# Reading a nanobody interface on aspartate 1-decarboxylase

The target, a bacterial aspartate 1-decarboxylase: MQKIILNSKIHRMLVTNKNINYEGSIEIDKEILDLSNIHEGEMVQVVNLNTGERFETYTIAGKPGSRVCALNGGAARKGEIGDLLLIMSYCIIDLDKIETHKPTILIMGEGNEVKAKK

The starting binder, a nanobody: QVQLVESGGGLVQAGGSLRLSCAASGSIKNIYAKGWYRQAPGKERELVAAILSGDETYYADSVKGRFTISRDNAKNTVYLQMNSLKPEDTAVYYCNFKALRRVGGPPRPVDYWGKGTPVTVSS

This is the structural model for those sequences.
């Protein structure tokens, strides 16, 4: 038996850019993706903490160290620059591995600096 | 019951300048973003400029090089210097503060909005 379980969560990611003319995606600083154990192209669930909007999209890697979080294409209709996001990835694991599974959790600070990793 | 109050709008000739100010009527803690939006008749409200918690600024393409956002954190005030104004800049301008507020649980983002200040740029 397999379960869908939280893999990673980025808490309070600040939207820094919007690009309505790009393909729908969420663009995230490569260093933040690496720290969060989220890979480019991975499907994520996004919750806009300011509006309550929820949507799914895939990630693309932004310039390392830029601290970018961009809502591209259709995702740009789901938020605004200055909104805070909850970004979650999920994985499929065997039931017998659930007790040893630990999700990666990043808590973002000012200007999308990583405040804590849990 | 904290309110945002805009000032500095009005009628101006094309090519002119205006400086908008926005201040809160009371204390707002944990502000992480301040911005200016505008809405022209028959159009959706659009973000014009923002200043984020890391002092990073954003400008809409239509205003880059002409508008400058600034803030005074001690007074919880945000400004918009608007230069080289065009008739296309005619709109109601709204200020917005985004803050984290804790009410019996985890902190949640809350938006504060002003009532808007009209700006008319005549040709």
């Amino acid at each position: 038996m397999q379960k869908i379980i939280l893999n990673s969560k980025i808490h309070r990611m600040l939207v820094t850019n919007k690009n309505i003319n790009y393909e729908g995606s969420i663009e995230i600083d490569k260093e933040i993706l690496d720290l969060s154990n989220i890979h480019e192209g991975e499907m994520v669930q996004v919750v806009n903490l300011n509006t309550g909007e929820r949507f799914e999209t895939y990630t693309i890697a932004g310039k390392p160290g830029s601290r970018v979080c961009a809502l591209n294409g259709g995702a740009a209709r789901k938020g605004e620059i200055g909104d805070l996001l909850l970004i979650m990835s999920y994985c499929i694991i065997d039931l017998d591995k659930i007790e040893t599974h630990k999700p990666t959790i990043l808590i973002m600070g000012e200007g999308n600096e990583v405040k804590a990793k849990k | 019951q904290v309110q945002l109050v805009e000032s500095g709008g009005g009628l101006v000739q094309a090519g002119g300048s205006l400086r908008l100010s926005c201040a809160a009527s009371g204390s707002i803690k944990n502000i992480y973003a301040k911005g200016w939006y505008r809405q022209a008749p028959g159009k959706e409200r659009e973000l014009v400029a923002a200043i984020l918690s890391g002092d990073e600024t954003y400008y809409a393409d239509s205003v880059k090089g002409r508008f400058t956002i600034s803030r005074d954190n001690a007074k919880n005030t945000v400004y918009l210097q608007m230069n080289s104004l065009k008739p296309e800049d005619t709109a109601v301008y709204y200020c917005n503060f985004k803050a984290l507020r804790r009410v019996g649980g985890p902190p949640r983002p809350v938006d504060y909005w002003g009532k808007g200040t009209p700006v008319t740029v005549s040709s």

The site spans strands and loops of the target, where Leu14, Leu49, Ile81 and Leu84 offer hydrophobic surface among polar and charged neighbours such as Arg12, Thr16, Asn50, Glu80, Asp83 and Glu110. The binder meets it with all three CDR loops and with framework residues Tyr37 and Leu47. Numbering runs sequentially along each chain and follows no antibody scheme.

Every structure and binding outcome here is a computer prediction, and none is measured. Each variant mutates the best design so far and is compared with it.

## 1. Binder position 32

Would phenylalanine in place of Tyr32 disrupt binding to the target?

Result: Yes, predicted binding is badly disrupted. This CDR1 tyrosine rests against the target's Leu14 and Leu84 and hydrogen-bonds to Asn50. Phenylalanine keeps the ring but lacks the hydroxyl, which may matter in this design, though the variant has no reliable pose to inspect. The starting design stays.

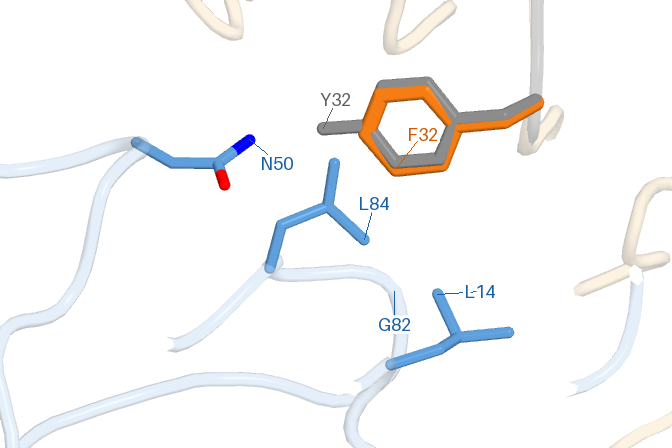
Phenylalanine in place of Tyr32, overlaid on the earlier pose, with the old side chain gray, the new one orange and target Leu14, Asn50, Gly82 and Leu84 blue. In every panel, a dashed line is a polar contact in that particular model; the text follows the consensus of the predictions, so the two can differ.

## 2. Binder position 29

Is my colleague right that phenylalanine in place of Lys29 makes a poorer binder?

Result: Yes, predicted binding is weaker. Lys29, in CDR1, has no lasting contact with the target, and the variant cannot be placed with confidence. Contacts do not explain the loss, and lysine stays.

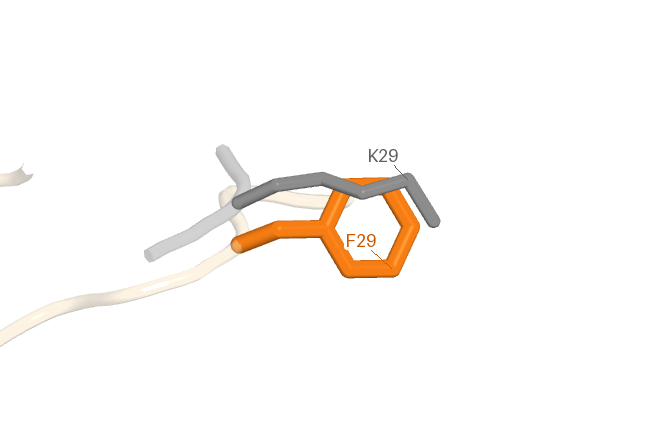
Phenylalanine in place of Lys29, with no target residue near enough to draw.

## 3. Binder position 53

What is your call on leucine in place of Ser53: keep, cut or indifferent?

Result: Cut; predicted binding worsens sharply. In CDR2, Ser53 sits against the target's Glu110 and hydrogen-bonds to the backbone of Gly111. No dependable pose emerges with leucine, which has no hydroxyl and is probably too bulky so near the target's main chain.

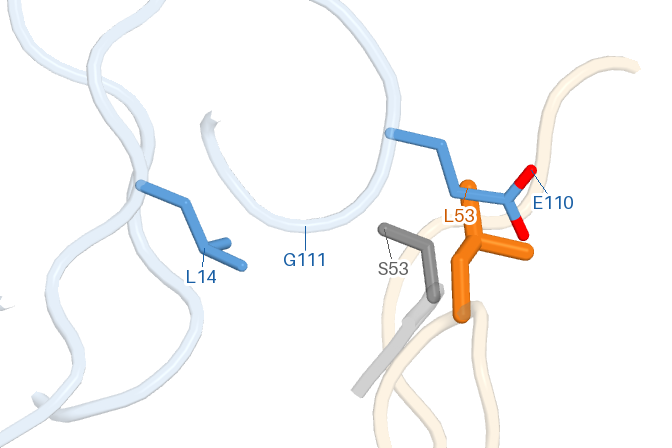
Leucine in place of Ser53, overlaid on the earlier pose near target Leu14, Glu110 and Gly111.

## 4. Binder position 52

With phenylalanine in place of Leu52, does the variant bind less or more avidly than the best design so far?

Result: Far less avidly, the model predicts. Leu52, in CDR2, nestles against the target's Leu14, Thr16 and Ile81. Phenylalanine is also hydrophobic, yet its placement is uncertain, suggesting that a broad, rigid ring fits this patch poorly. Leucine stays.

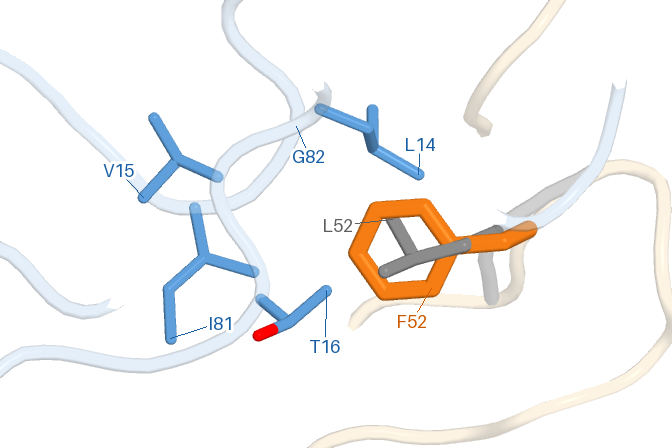
Phenylalanine in place of Leu52, overlaid on the earlier pose near target Leu14, Thr16 and Ile81.

## 5. Binder position 56

How would binding shift with arginine in place of Glu56?

Result: It is predicted to strengthen. The CDR2 glutamate only grazes the target's Thr16, whereas arginine lies against it and hydrogen-bonds to the backbone of Ser66. Its length and hydrogen-bond donors plausibly make both possible. Although the binder's Asp111 loses its hydrogen bond to target Asn50, this becomes the best design so far.

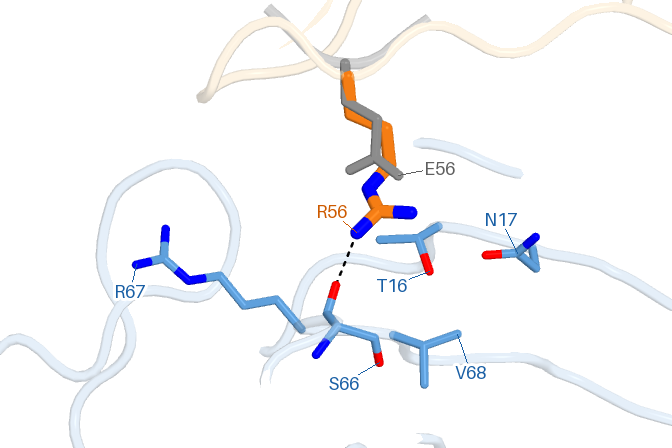
Arginine in place of Glu56, near target Thr16, Ser66 and Arg67.

## 6. Binder position 98

With alanine in place of Lys98, does the binder hold the target more or less avidly?

Result: Much less avidly, by prediction. Lys98, in CDR3, leans on the target's Gly82 and forms a salt bridge with Asp83. Alanine has neither the reach nor the charge, which likely explains why no convincing complex appears. Lysine stays.

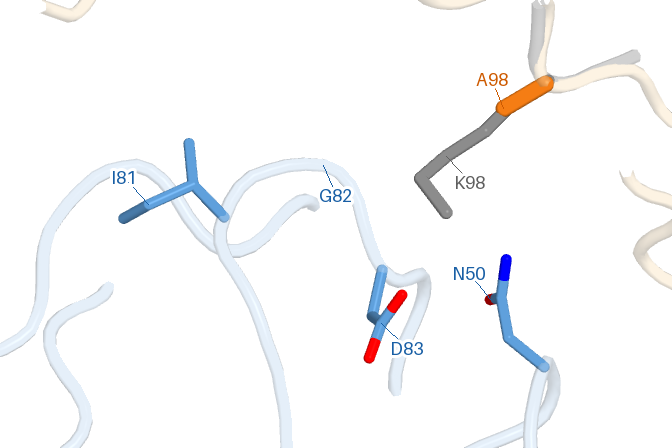
Alanine in place of Lys98, overlaid on the earlier pose near target Gly82 and Asp83.

## 7. Binder positions 53, 56 and 58

Would threonine in place of Ser53, tyrosine in place of Arg56 and glutamine in place of Tyr58 disrupt binding?

Result: Yes, predicted binding falls steeply and the pose is unresolved. The mutations alter CDR2 residues that meet the target at Glu110 and Gly111, at Thr16 and Ser66, and at Ile81, respectively. Added branching, a lost charge or a lost aromatic ring could each hurt, so none can be singled out. All are dropped.

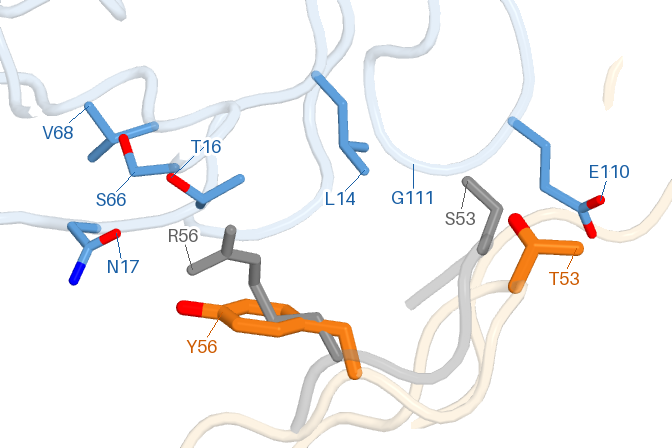
Tyrosine in place of Arg56 and threonine in place of Ser53, overlaid on the earlier pose near target Thr16, Ser66, Glu110 and Gly111.

## 8. Binder positions 52, 56 and 107

A colleague expects poorer binding with isoleucine in place of Leu52, glycine in place of Arg56 and valine in place of Pro107. Do you agree?

Result: The prediction agrees, by a wide margin, and offers no trustworthy pose. Isoleucine reshapes the side chain facing target Leu14 and Ile81, glycine removes the one reaching Ser66, and valine may loosen the CDR3 backbone that bonds to Arg12. Their effects cannot be separated, and none is kept.

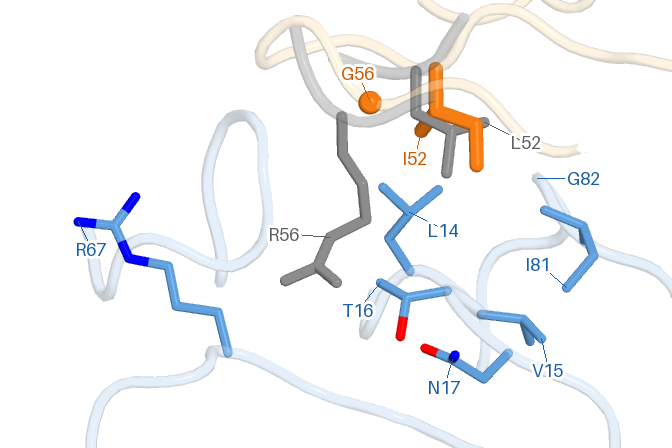
Isoleucine in place of Leu52 and glycine in place of Arg56, near target Leu14, Thr16 and Ile81.

## 9. Binder position 32

Now that the binder carries Arg56, what is your call on phenylalanine in place of Tyr32?

Result: Keep; predicted binding improves, giving a new best design so far. The ring still covers the target's Leu14 and Leu84, while the hydrogen bond to Asn50 disappears. Only Arg56 distinguishes this from variant 1, so perhaps its extra hold makes the hydroxyl dispensable. The same mutation can fare very differently in another background.

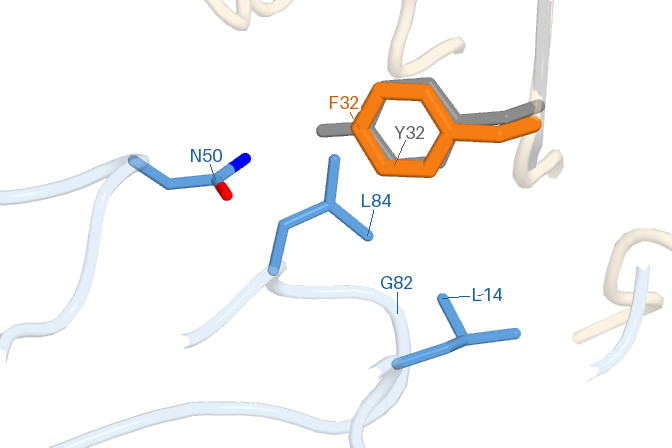
Phenylalanine in place of Tyr32, near target Leu14, Asn50 and Leu84.

## 10. Binder position 107

Does glutamate in place of Pro107 make the variant bind less or more avidly?

Result: About equally avidly, in the model. A backbone hydrogen bond from this CDR3 position to the target's Arg12 gives way to a salt bridge with the same residue. The charge pairing may just offset the lost bond and proline's rigidity. Proline stays.

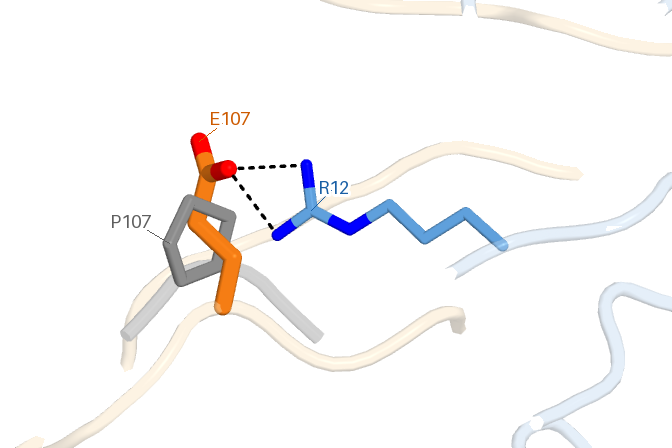
Glutamate in place of Pro107, beside target Arg12.

## 11. Binder positions 29, 106 and 107

How would binding shift with phenylalanine in place of Lys29, serine in place of Pro106 and glutamate in place of Pro107?

Result: It is predicted to weaken greatly, and the binder sits differently. Position 107 leaves the target's Arg12 for a hydrogen bond between its backbone and that of Lys117. Ser106, where proline had no regular partner, brushes target Ala116, Lys117 and Lys118, while position 29 remains without steady contact. Losing adjacent prolines may slacken CDR3, but Phe29 could equally be responsible. The set is dropped.

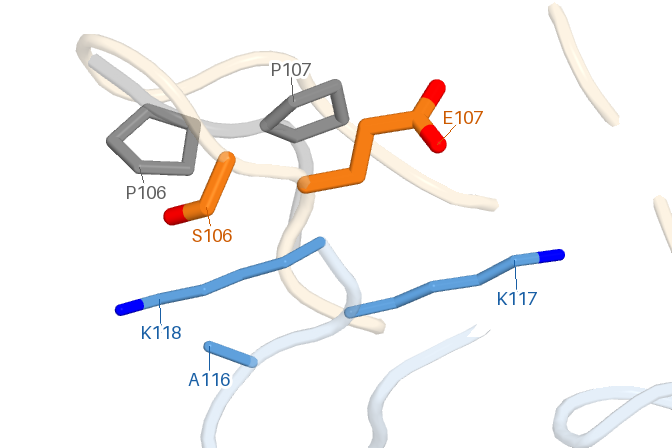
Glutamate in place of Pro107 and serine in place of Pro106, with the old binder overlaid on the new pose near target Ala116, Lys117 and Lys118.

## 12. Binder position 53

With glycine in place of Ser53, is the target bound more or less avidly?

Result: Less avidly, the prediction says. Serine by now bonds to the backbone of target Gly111 through both its side chain and main chain, whereas glycine hardly reaches Gly111 or Glu110. The binder's Gly54 gains a backbone hydrogen bond to Glu110, but Tyr37 and Leu47 lose touch with target Glu80, and Lys98 loses its salt bridge to Asp83. Serine seems to help seat the whole binder, and it stays.

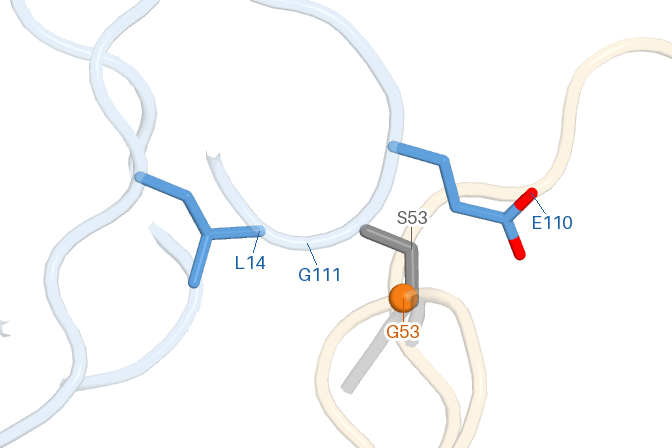
Glycine in place of Ser53, near target Leu14, Glu110 and Gly111.

## 13. Binder positions 34, 55 and 106

Would methionine in place of Lys34, glycine in place of Asp55 and serine in place of Pro106 disrupt binding?

Result: No, they enhance predicted binding, and all three join the best design so far. None of these positions, one in each CDR, holds a steady target contact before or after. The binder's Ala33, however, now settles against target Gly82. The benefit may be indirect, through loop shape, and cannot be credited to any one mutation.

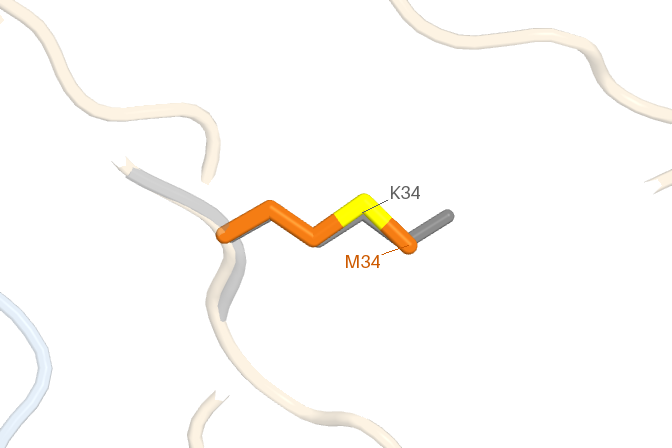
Methionine in place of Lys34, with no target residue near enough to draw.

## 14. Binder position 107

My colleague thinks glutamate in place of Pro107 weakens this updated design. What is your opinion?

Result: Predicted binding is comparable. Again a salt bridge to the target's Arg12 replaces the backbone hydrogen bond, and proline is retained. Since Ser106 is present, losing both prolines is tolerable here, which points suspicion in variant 11 toward Phe29.

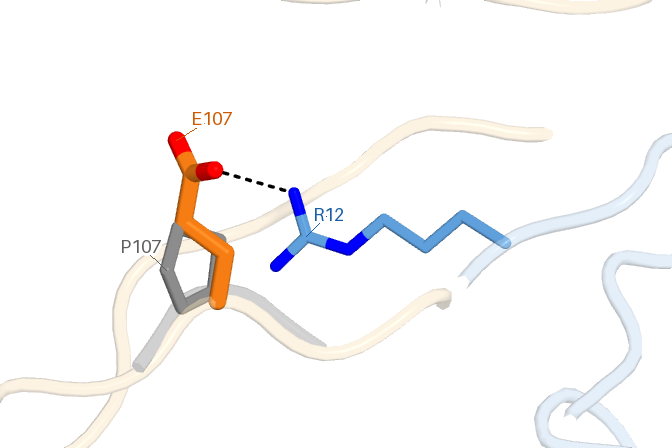
Glutamate in place of Pro107, next to target Arg12.

## 15. Binder position 29

In the present design, should we keep, cut or shrug at phenylalanine in place of Lys29?

Result: Cut; predicted binding drops heavily, with no credible pose. Lys29 still has no consistent target partner, so contacts give no explanation. An aromatic ring here might disturb the shape of CDR1.

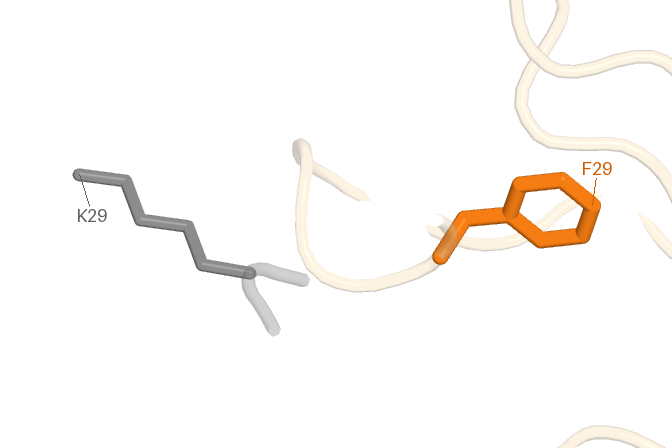
Phenylalanine in place of Lys29, overlaid on the earlier pose, with no target residue near enough to draw.

## 16. Binder positions 52, 53 and 56

With arginine in place of Leu52, threonine in place of Ser53 and lysine in place of Arg56, is binding less or more avid?

Result: Far less avid, as modelled, and the placement is unreliable. Arginine brings charge to the position facing target Leu14 and Ile81, threonine adds a methyl near Gly111, and the shorter lysine may miss Ser66. Any of these could contribute, and all are dropped.

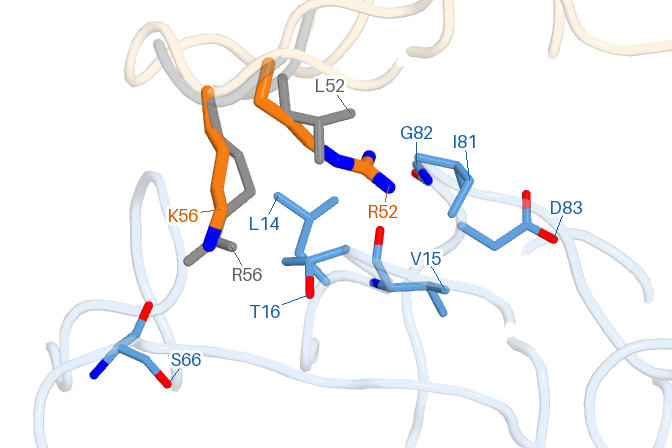
Arginine in place of Leu52 and lysine in place of Arg56, overlaid on the earlier pose near target Leu14, Thr16, Ser66 and Ile81.

## 17. Binder position 109

How would binding shift with glutamine in place of Pro109?

Result: It is expected to weaken severely. The proline ring lies against the target's Leu49 and Asn50 and restrains the CDR3 backbone. Flexible, polar glutamine yields no settled pose and probably sacrifices both roles. Proline stays.

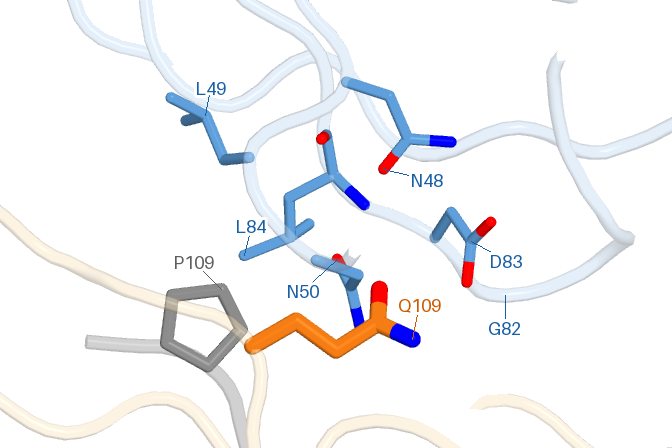
Glutamine in place of Pro109, overlaid on the earlier pose near target Leu49, Asn50 and Asp83.

## What this target wants

The overall best is variant 13, carrying Phe32, Met34, Gly55, Arg56 and Ser106. It has a confidently modelled interface and is predicted to bind far better than the starting design.

Its sequence: QVQLVESGGGLVQAGGSLRLSCAASGSIKNIFAMGWYRQAPGKERELVAAILSGGRTYYADSVKGRFTISRDNAKNTVYLQMNSLKPEDTAVYYCNFKALRRVGGSPRPVDYWGKGTPVTVSS

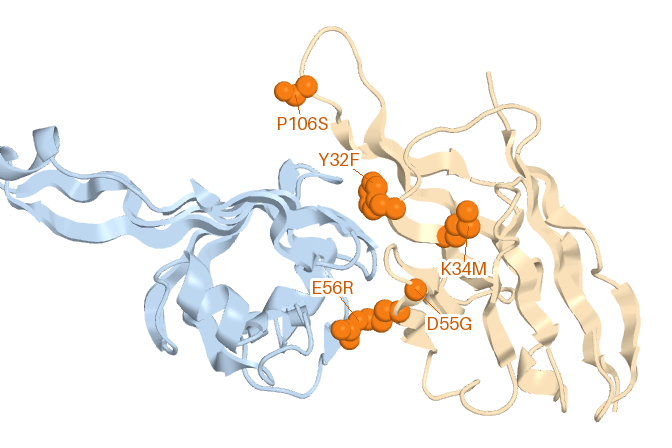
The final complex, with the target pale blue, the binder pale orange and side chains that differ from the start as orange spheres.

The predictions favor well-fitted hydrophobic side chains on the binder: Phe32 over target Leu14 and Leu84, provided Arg56 is present; Leu52 against Leu14, Thr16 and Ile81; and Pro109 against Leu49 and Asn50. The binder's Ala33, Tyr37, Leu47, Tyr58 and Leu100 complete the packing, though none is tested alone.

They also favor precise polar contacts: small, hydroxyl-bearing Ser53 at target Gly111, long Arg56 reaching the backbone of Ser66, and positively charged Lys98 paired with Asp83. Proline and glutamate at binder position 107 serve about equally against target Arg12.

On the binder, the predictions argue against phenylalanine at 52, leucine or glycine at 53, alanine at 98 and glutamine at 109. They also disfavor phenylalanine at 29, even though that position makes no steady contact with the target.